Side-chain changes in a nanobody directed at a spore coat protein U/FanG domain

The target was a spore coat protein U/FanG domain-containing protein from Rhodobacterales: MAALMGAMLAVAVPAHAADTVTSNLGVSAVVLDTCTLNAATALSFASIDNSAPTSQAVPGSLAVVCTSTRSGISVSLGAGENASGGTRRMISTDGNYLPYSVYADAGHSSAVAAAENIYSGDVTAAIPLVIPVYGQIPAGSYNAGLYSDTILVTLTY

The starting binder was a nanobody of 119 residues: QLQLVESGGGLVQAGGSLRLSCTASGRTFLMGWFRQGPGKEREFVALIVVDEGTTYYADSVKGRFTISRDNAKNTLYLQMNSLKSEDTAVYYCAAEPDTPSRTPRKWYWGKGTRVTVSS

Residues are numbered sequentially along each chain, without an antibody scheme. The site included a nonpolar stretch of the target, formed by Ile127, Pro128, Val130 and Pro132, beside strands carrying Ala40, Thr41 and Pro59 to Ala63. A more polar region, mostly loops, ran from target Ala104 to Asp122. All structures and outcomes described here were computed, and none was measured by experiment.

The starting binder served as the first working design. The first variant changed tyrosine 56 to threonine and arginines 102 and 105 to tyrosine, a probable large impairment. Binder Tyr56 had rested on target Ala63, Pro128 and Val130, Arg102 had formed a salt bridge with target Glu116, and Arg105 had hydrogen-bonded to the target backbone at Val130. The variant could not be placed reliably, so no single loss could be blamed.

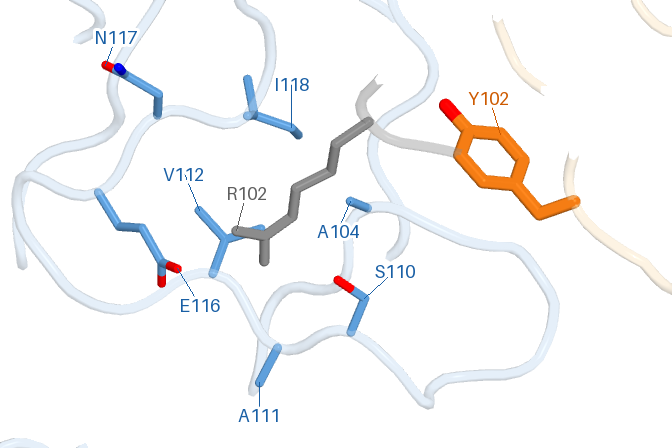
Arginine 102 to tyrosine overlaid on the starting pose near target Ala104, Ser110 and Glu116, with the old side chain gray, the new one orange and the target blue. Dashes in these pictures mark polar contacts in a single prediction; the text follows the consensus of the predictions, so the two can differ.

The variant with glutamate 52 to threonine, threonine 54 to valine and arginine 102 to valine behaved in the model as an improved binder and became the working design. Thr52 gave up glutamate's hydrogen bonds to target Thr41, Gly60 and Ser61 and lay against Pro59 and Gly60, while binder Asp51 also reached Pro59. Val54 only grazed the target, and Val102 kept none of arginine's contacts. A shorter residue at 52 may have fitted the strand better, but its contribution was not isolated.

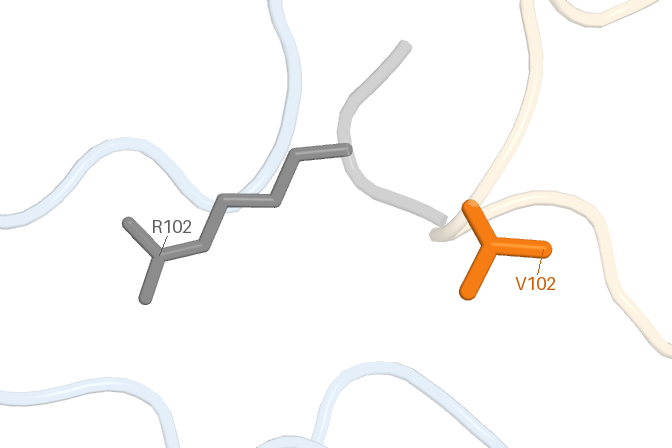
Arginine 102 to valine, with the earlier binder overlaid on the variant's pose and no target residue near enough to draw.

With phenylalanine 29 to serine, threonine 52 to glutamate and arginine 105 to tyrosine in place, the binder was predicted to fall far short of the working design. No dependable complex emerged. Binder Phe29 had covered target Val130 and Pro132, which a small polar serine would do poorly, although the other changes may have shared the blame.

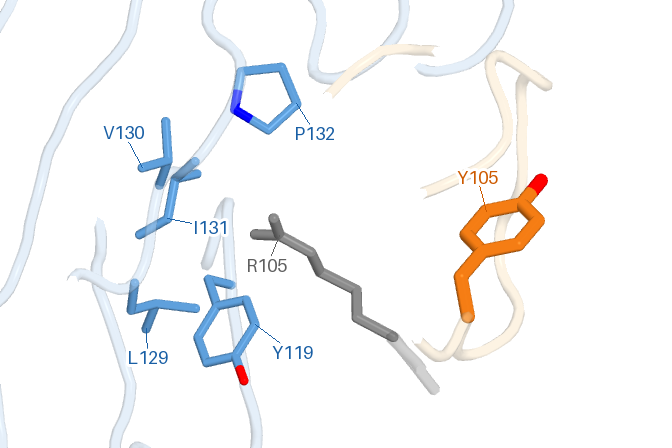
Arginine 105 to tyrosine overlaid on the earlier pose near target Tyr119, Val130 and Pro132.

After leucine 30 to glutamate, valine 54 to asparagine and glutamate 96 to glutamine, computed affinity declined relative to the working design. Asn54 gained hydrogen bonds to target Ala40 and Thr41, but Glu30 scarcely reached target Val130, and binder Leu47 lost target Pro128. Position 96 made no lasting contact either way. Putting a charge beside the nonpolar stretch plausibly cost more than the new bonds returned.

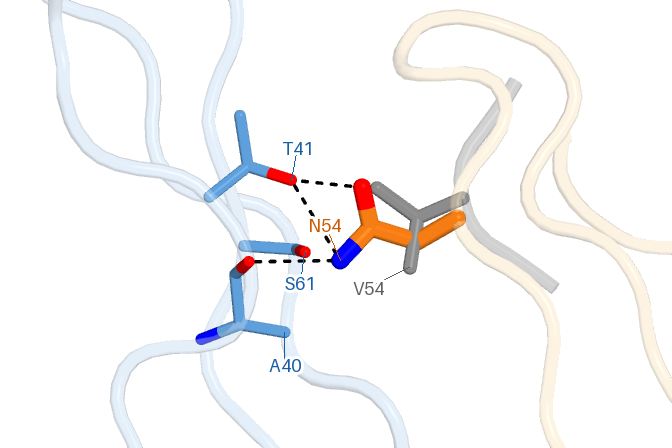
Valine 54 to asparagine beside target Ala40, Thr41 and Ser61.

Changing phenylalanine 29 to tyrosine, valine 54 to threonine and aspartate 98 to proline was expected to render the binder less potent than the working design. Tyr29 still met target Val130 and Pro132, Thr54 added a hydrogen bond to target Thr41, and Pro98 lost only a glancing touch on target Ala106. These contacts did not explain the decline.

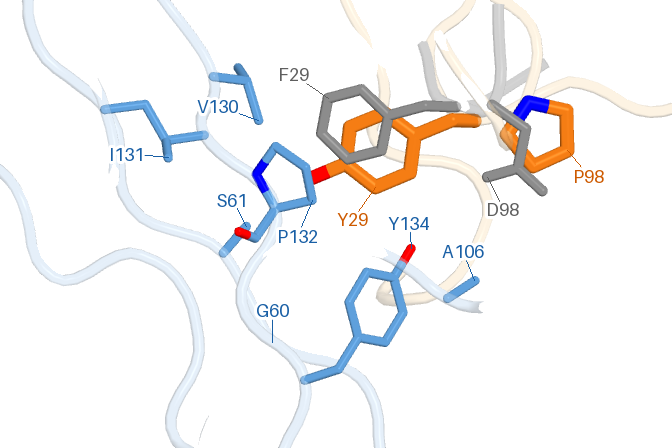
Phenylalanine 29 to tyrosine and aspartate 98 to proline, with target Ala106, Val130 and Pro132.

Valine 54 to histidine, tyrosine 56 to valine and arginine 105 to tryptophan amounted to a probable severe impairment. The model found no trustworthy binding position. Valine may have been too small to span target Ala63, Pro128 and Val130 as Tyr56 had, and a rigid tryptophan may not have reproduced arginine's bond to the target backbone.

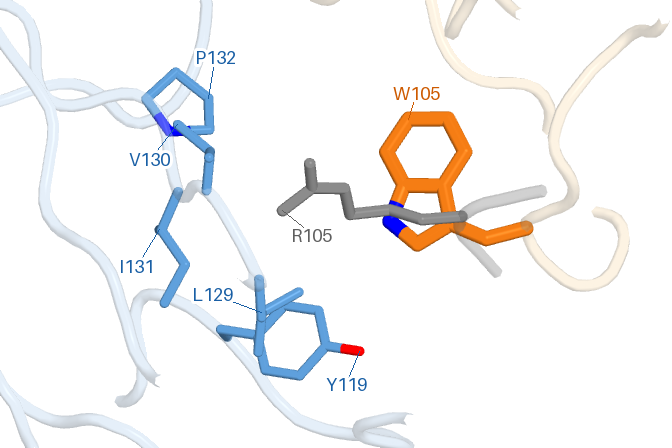
Arginine 105 to tryptophan overlaid on the earlier pose near target Tyr119, Val130 and Pro132.

The variant carrying phenylalanine 29 to leucine, aspartate 51 to phenylalanine and tyrosine 56 to glutamine was modelled as a badly compromised binder. Its placement was also uncertain. It removed two aromatic rings that had flanked target Val130, a likely cost, and added bulk where binder Asp51 had met target Pro59.

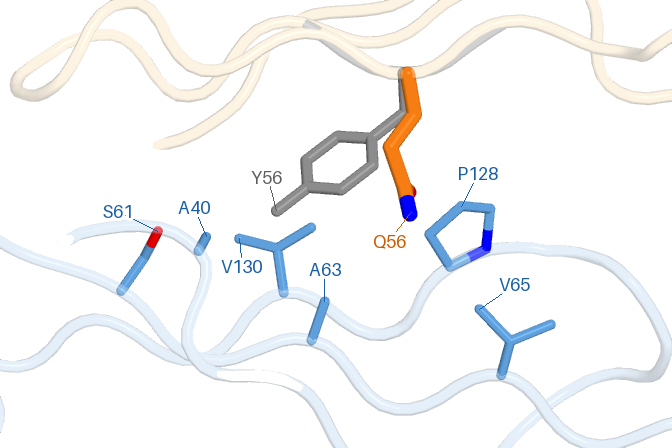
Tyrosine 56 to glutamine overlaid on the earlier pose near target Ala63, Pro128 and Val130.

With valine 102 to arginine as its only change, the binder was predicted to outbind the working design, and replaced it. Where valine had held nothing, arginine lay along target Ala104, Val112 and Ile118, hydrogen-bonded to Ser110 and the backbone of Ala111 and Asn117, and paired its charge with Glu116. Its own backbone bonded to that of target Ser120, and binder Pro104 settled against target Tyr119 and Gly121. A long aliphatic stem ending in a positive hydrogen-bond donor apparently suited this mixed surface. The earlier gain had therefore probably come despite the loss of arginine.

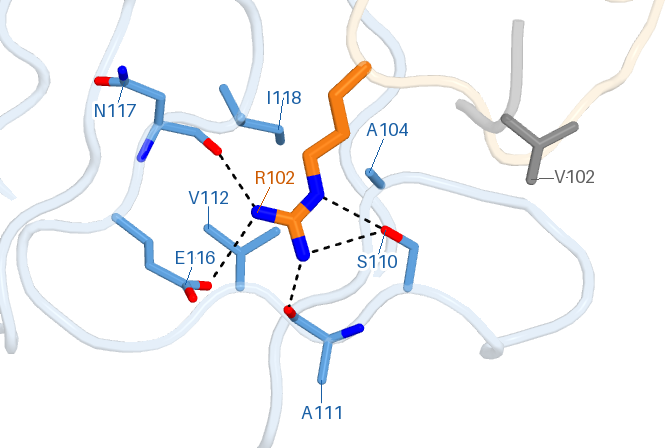
Valine 102 to arginine among target Ala104, Ser110, Val112, Glu116 and Ile118, with the earlier binder overlaid.

With valine 49 to threonine and proline 104 to asparagine, affinity improved in silico over the working design, and both changes were carried forward. Position 49 only brushed target Ser61 and Val130 before and after. Asn104, whose amide can both donate and accept hydrogen bonds, bonded to target Tyr119 and to the side chain and backbone of Asp122. Binder Thr103 also gained a bond to the backbone of target Ser120. The contacts pointed toward position 104, though this pair alone could not assign the credit.

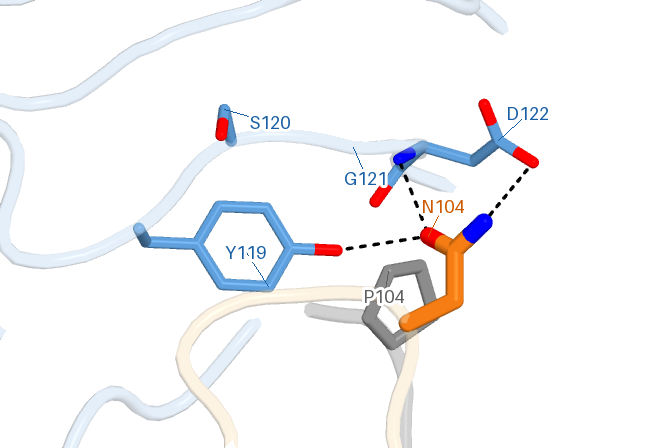
Proline 104 to asparagine beside target Tyr119, Ser120, Gly121 and Asp122.

Arginine 27 to tyrosine, phenylalanine 29 to methionine and asparagine 104 to proline were expected to leave the binder far less potent than the working design. Tyr27 leaned more fully on target Ala106, but Met29 reached target Pro132 without Val130. Pro104 lost all of asparagine's contacts, and the bond from binder Thr103 went too, suggesting damage to both the nonpolar and polar parts of the interface.

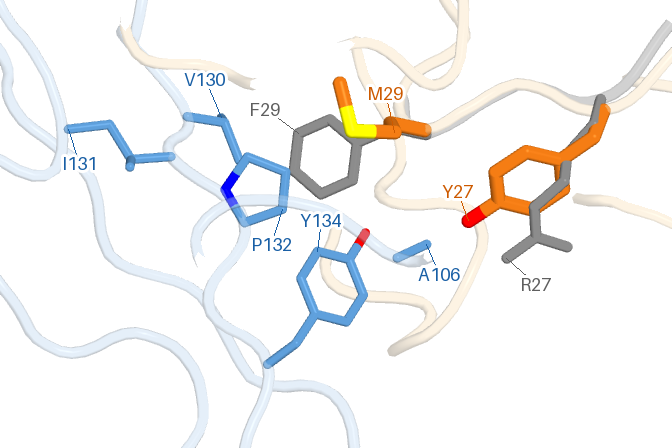
Phenylalanine 29 to methionine and arginine 27 to tyrosine, with target Ala106, Val130 and Pro132.

Aspartate 51 to glutamate, aspartate 98 to proline and proline 100 to tyrosine were a probable wash, and the working design stayed. Glu51 preserved the contact with target Pro59 and a hydrogen bond to Tyr134. Pro98 gave up aspartate's hold on target Ala106, while Tyr100 lay against target Asp105 and Ser110, and binder Arg102 and Arg105 each gained a bond to the target backbone. Either the changes were each tolerated or their effects cancelled.

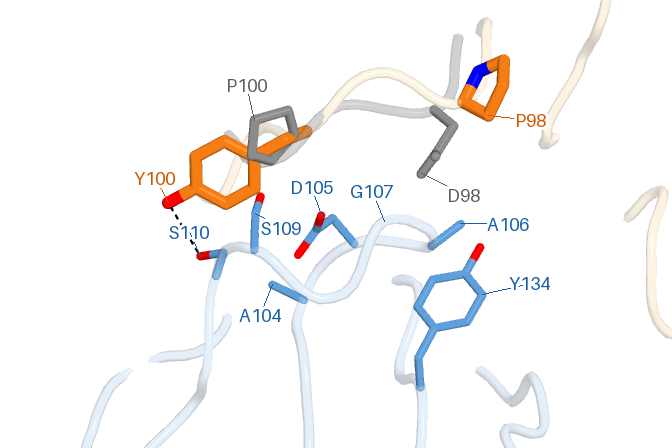
Proline 100 to tyrosine and aspartate 98 to proline near target Asp105, Ala106 and Ser110.

The variant with aspartate 51 to alanine, proline 100 to leucine and arginine 102 to leucine behaved computationally as a much weaker binder. Ala51 could not bond to target Tyr134, and Leu100 hardly met target Asp105. Of arginine's many partners, Leu102 retained only target Ala104, consistent with a site that needs more than a hydrocarbon side chain.

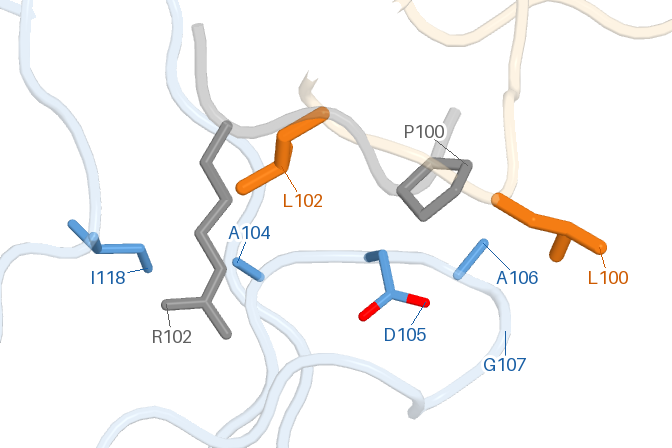
Arginine 102 to leucine and proline 100 to leucine near target Ala104, Asp105 and Ile118, with the earlier binder overlaid.

With leucine 30 to phenylalanine and proline 100 to arginine, the modelled binder underperformed the working design by a wide margin. Both Phe30 and its neighbour Phe29 lost their hold on target Val130, so the larger ring may have fitted poorly despite being nonpolar. Arg100 touched target Asp105 without forming a salt bridge, and the backbone bond from this position to target Ser110 disappeared.

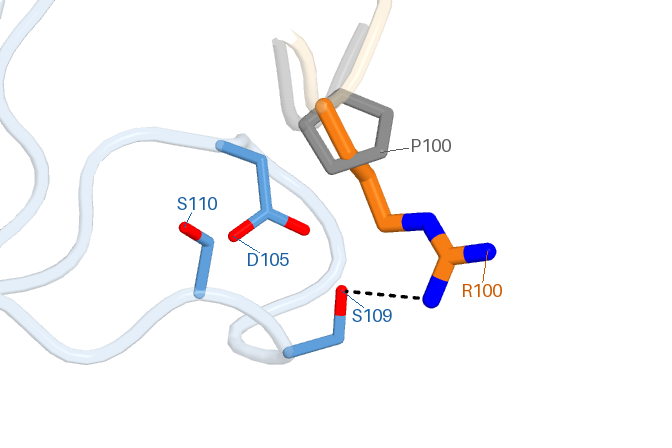
Proline 100 to arginine beside target Asp105, Ser109 and Ser110.

For asparagine 104 to proline alone, computed affinity fell below that of the working design. The hydrogen bonds to target Tyr119 and Asp122 vanished, binder Asp98 lost target Ala106, and binder Arg102 lost target Val112. Because binder Thr49 remained, this comparison isolated the predicted advantage of asparagine over proline.

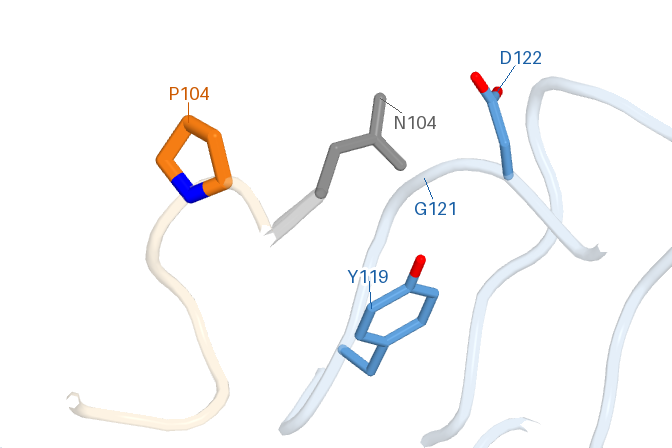
Asparagine 104 to proline beside target Tyr119, Gly121 and Asp122.

Tyrosine 56 to arginine and arginine 102 to phenylalanine were predicted to make the binder much less potent than the working design. No reliable complex was obtained. Judging from the earlier contacts, the pair put a charge against nonpolar target Pro128 and Val130 while removing the one that had complemented Glu116.

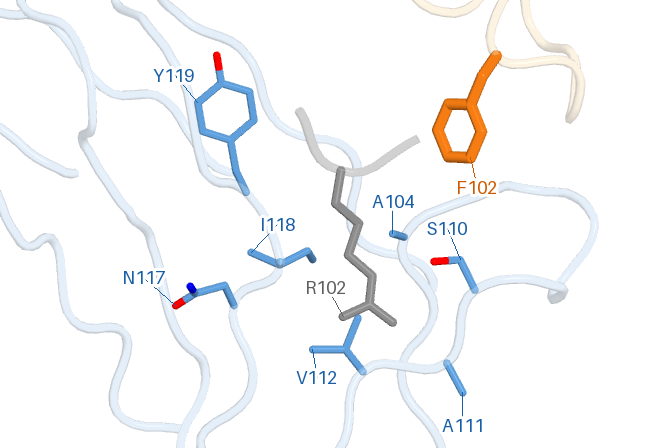
Arginine 102 to phenylalanine overlaid on the earlier pose near target Ala104, Val112 and Ile118.

The best design overall differed from the start by valine 49 to threonine, glutamate 52 to threonine, threonine 54 to valine and proline 104 to asparagine. It was predicted to bind far better than the start, through a confidently modelled interface, and had this sequence: QLQLVESGGGLVQAGGSLRLSCTASGRTFLMGWFRQGPGKEREFVALITVDTGVTYYADSVKGRFTISRDNAKNTLYLQMNSLKSEDTAVYYCAAEPDTPSRTNRKWYWGKGTRVTVSS

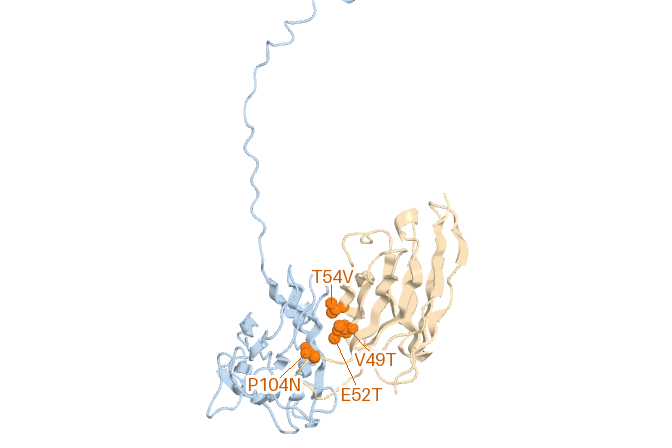
The whole final complex, with the target pale blue, the binder pale orange and side chains that differ from the start as orange spheres.

The predictions favored a binder that covered the target's nonpolar stretch with aromatic Phe29 and Tyr56 and aliphatic Leu30, supported by Phe44 and Leu47, which were never varied. On the polar side they favored arginine at 102, reaching target Glu116 and the nearby backbone, and asparagine at 104, bonding to target Tyr119 and Asp122. Only these two preferences were isolated by single changes.

More tentatively, the predictions favored compact Thr52 and Val54 against the target strands and an acidic residue at binder position 51 beside target Tyr134. They disfavored variants that replaced the binder's rings at 29 or 56, added charge or bulk at 30, put uncharged residues at 102 or proline at 104, or exchanged Arg105 for an aromatic residue.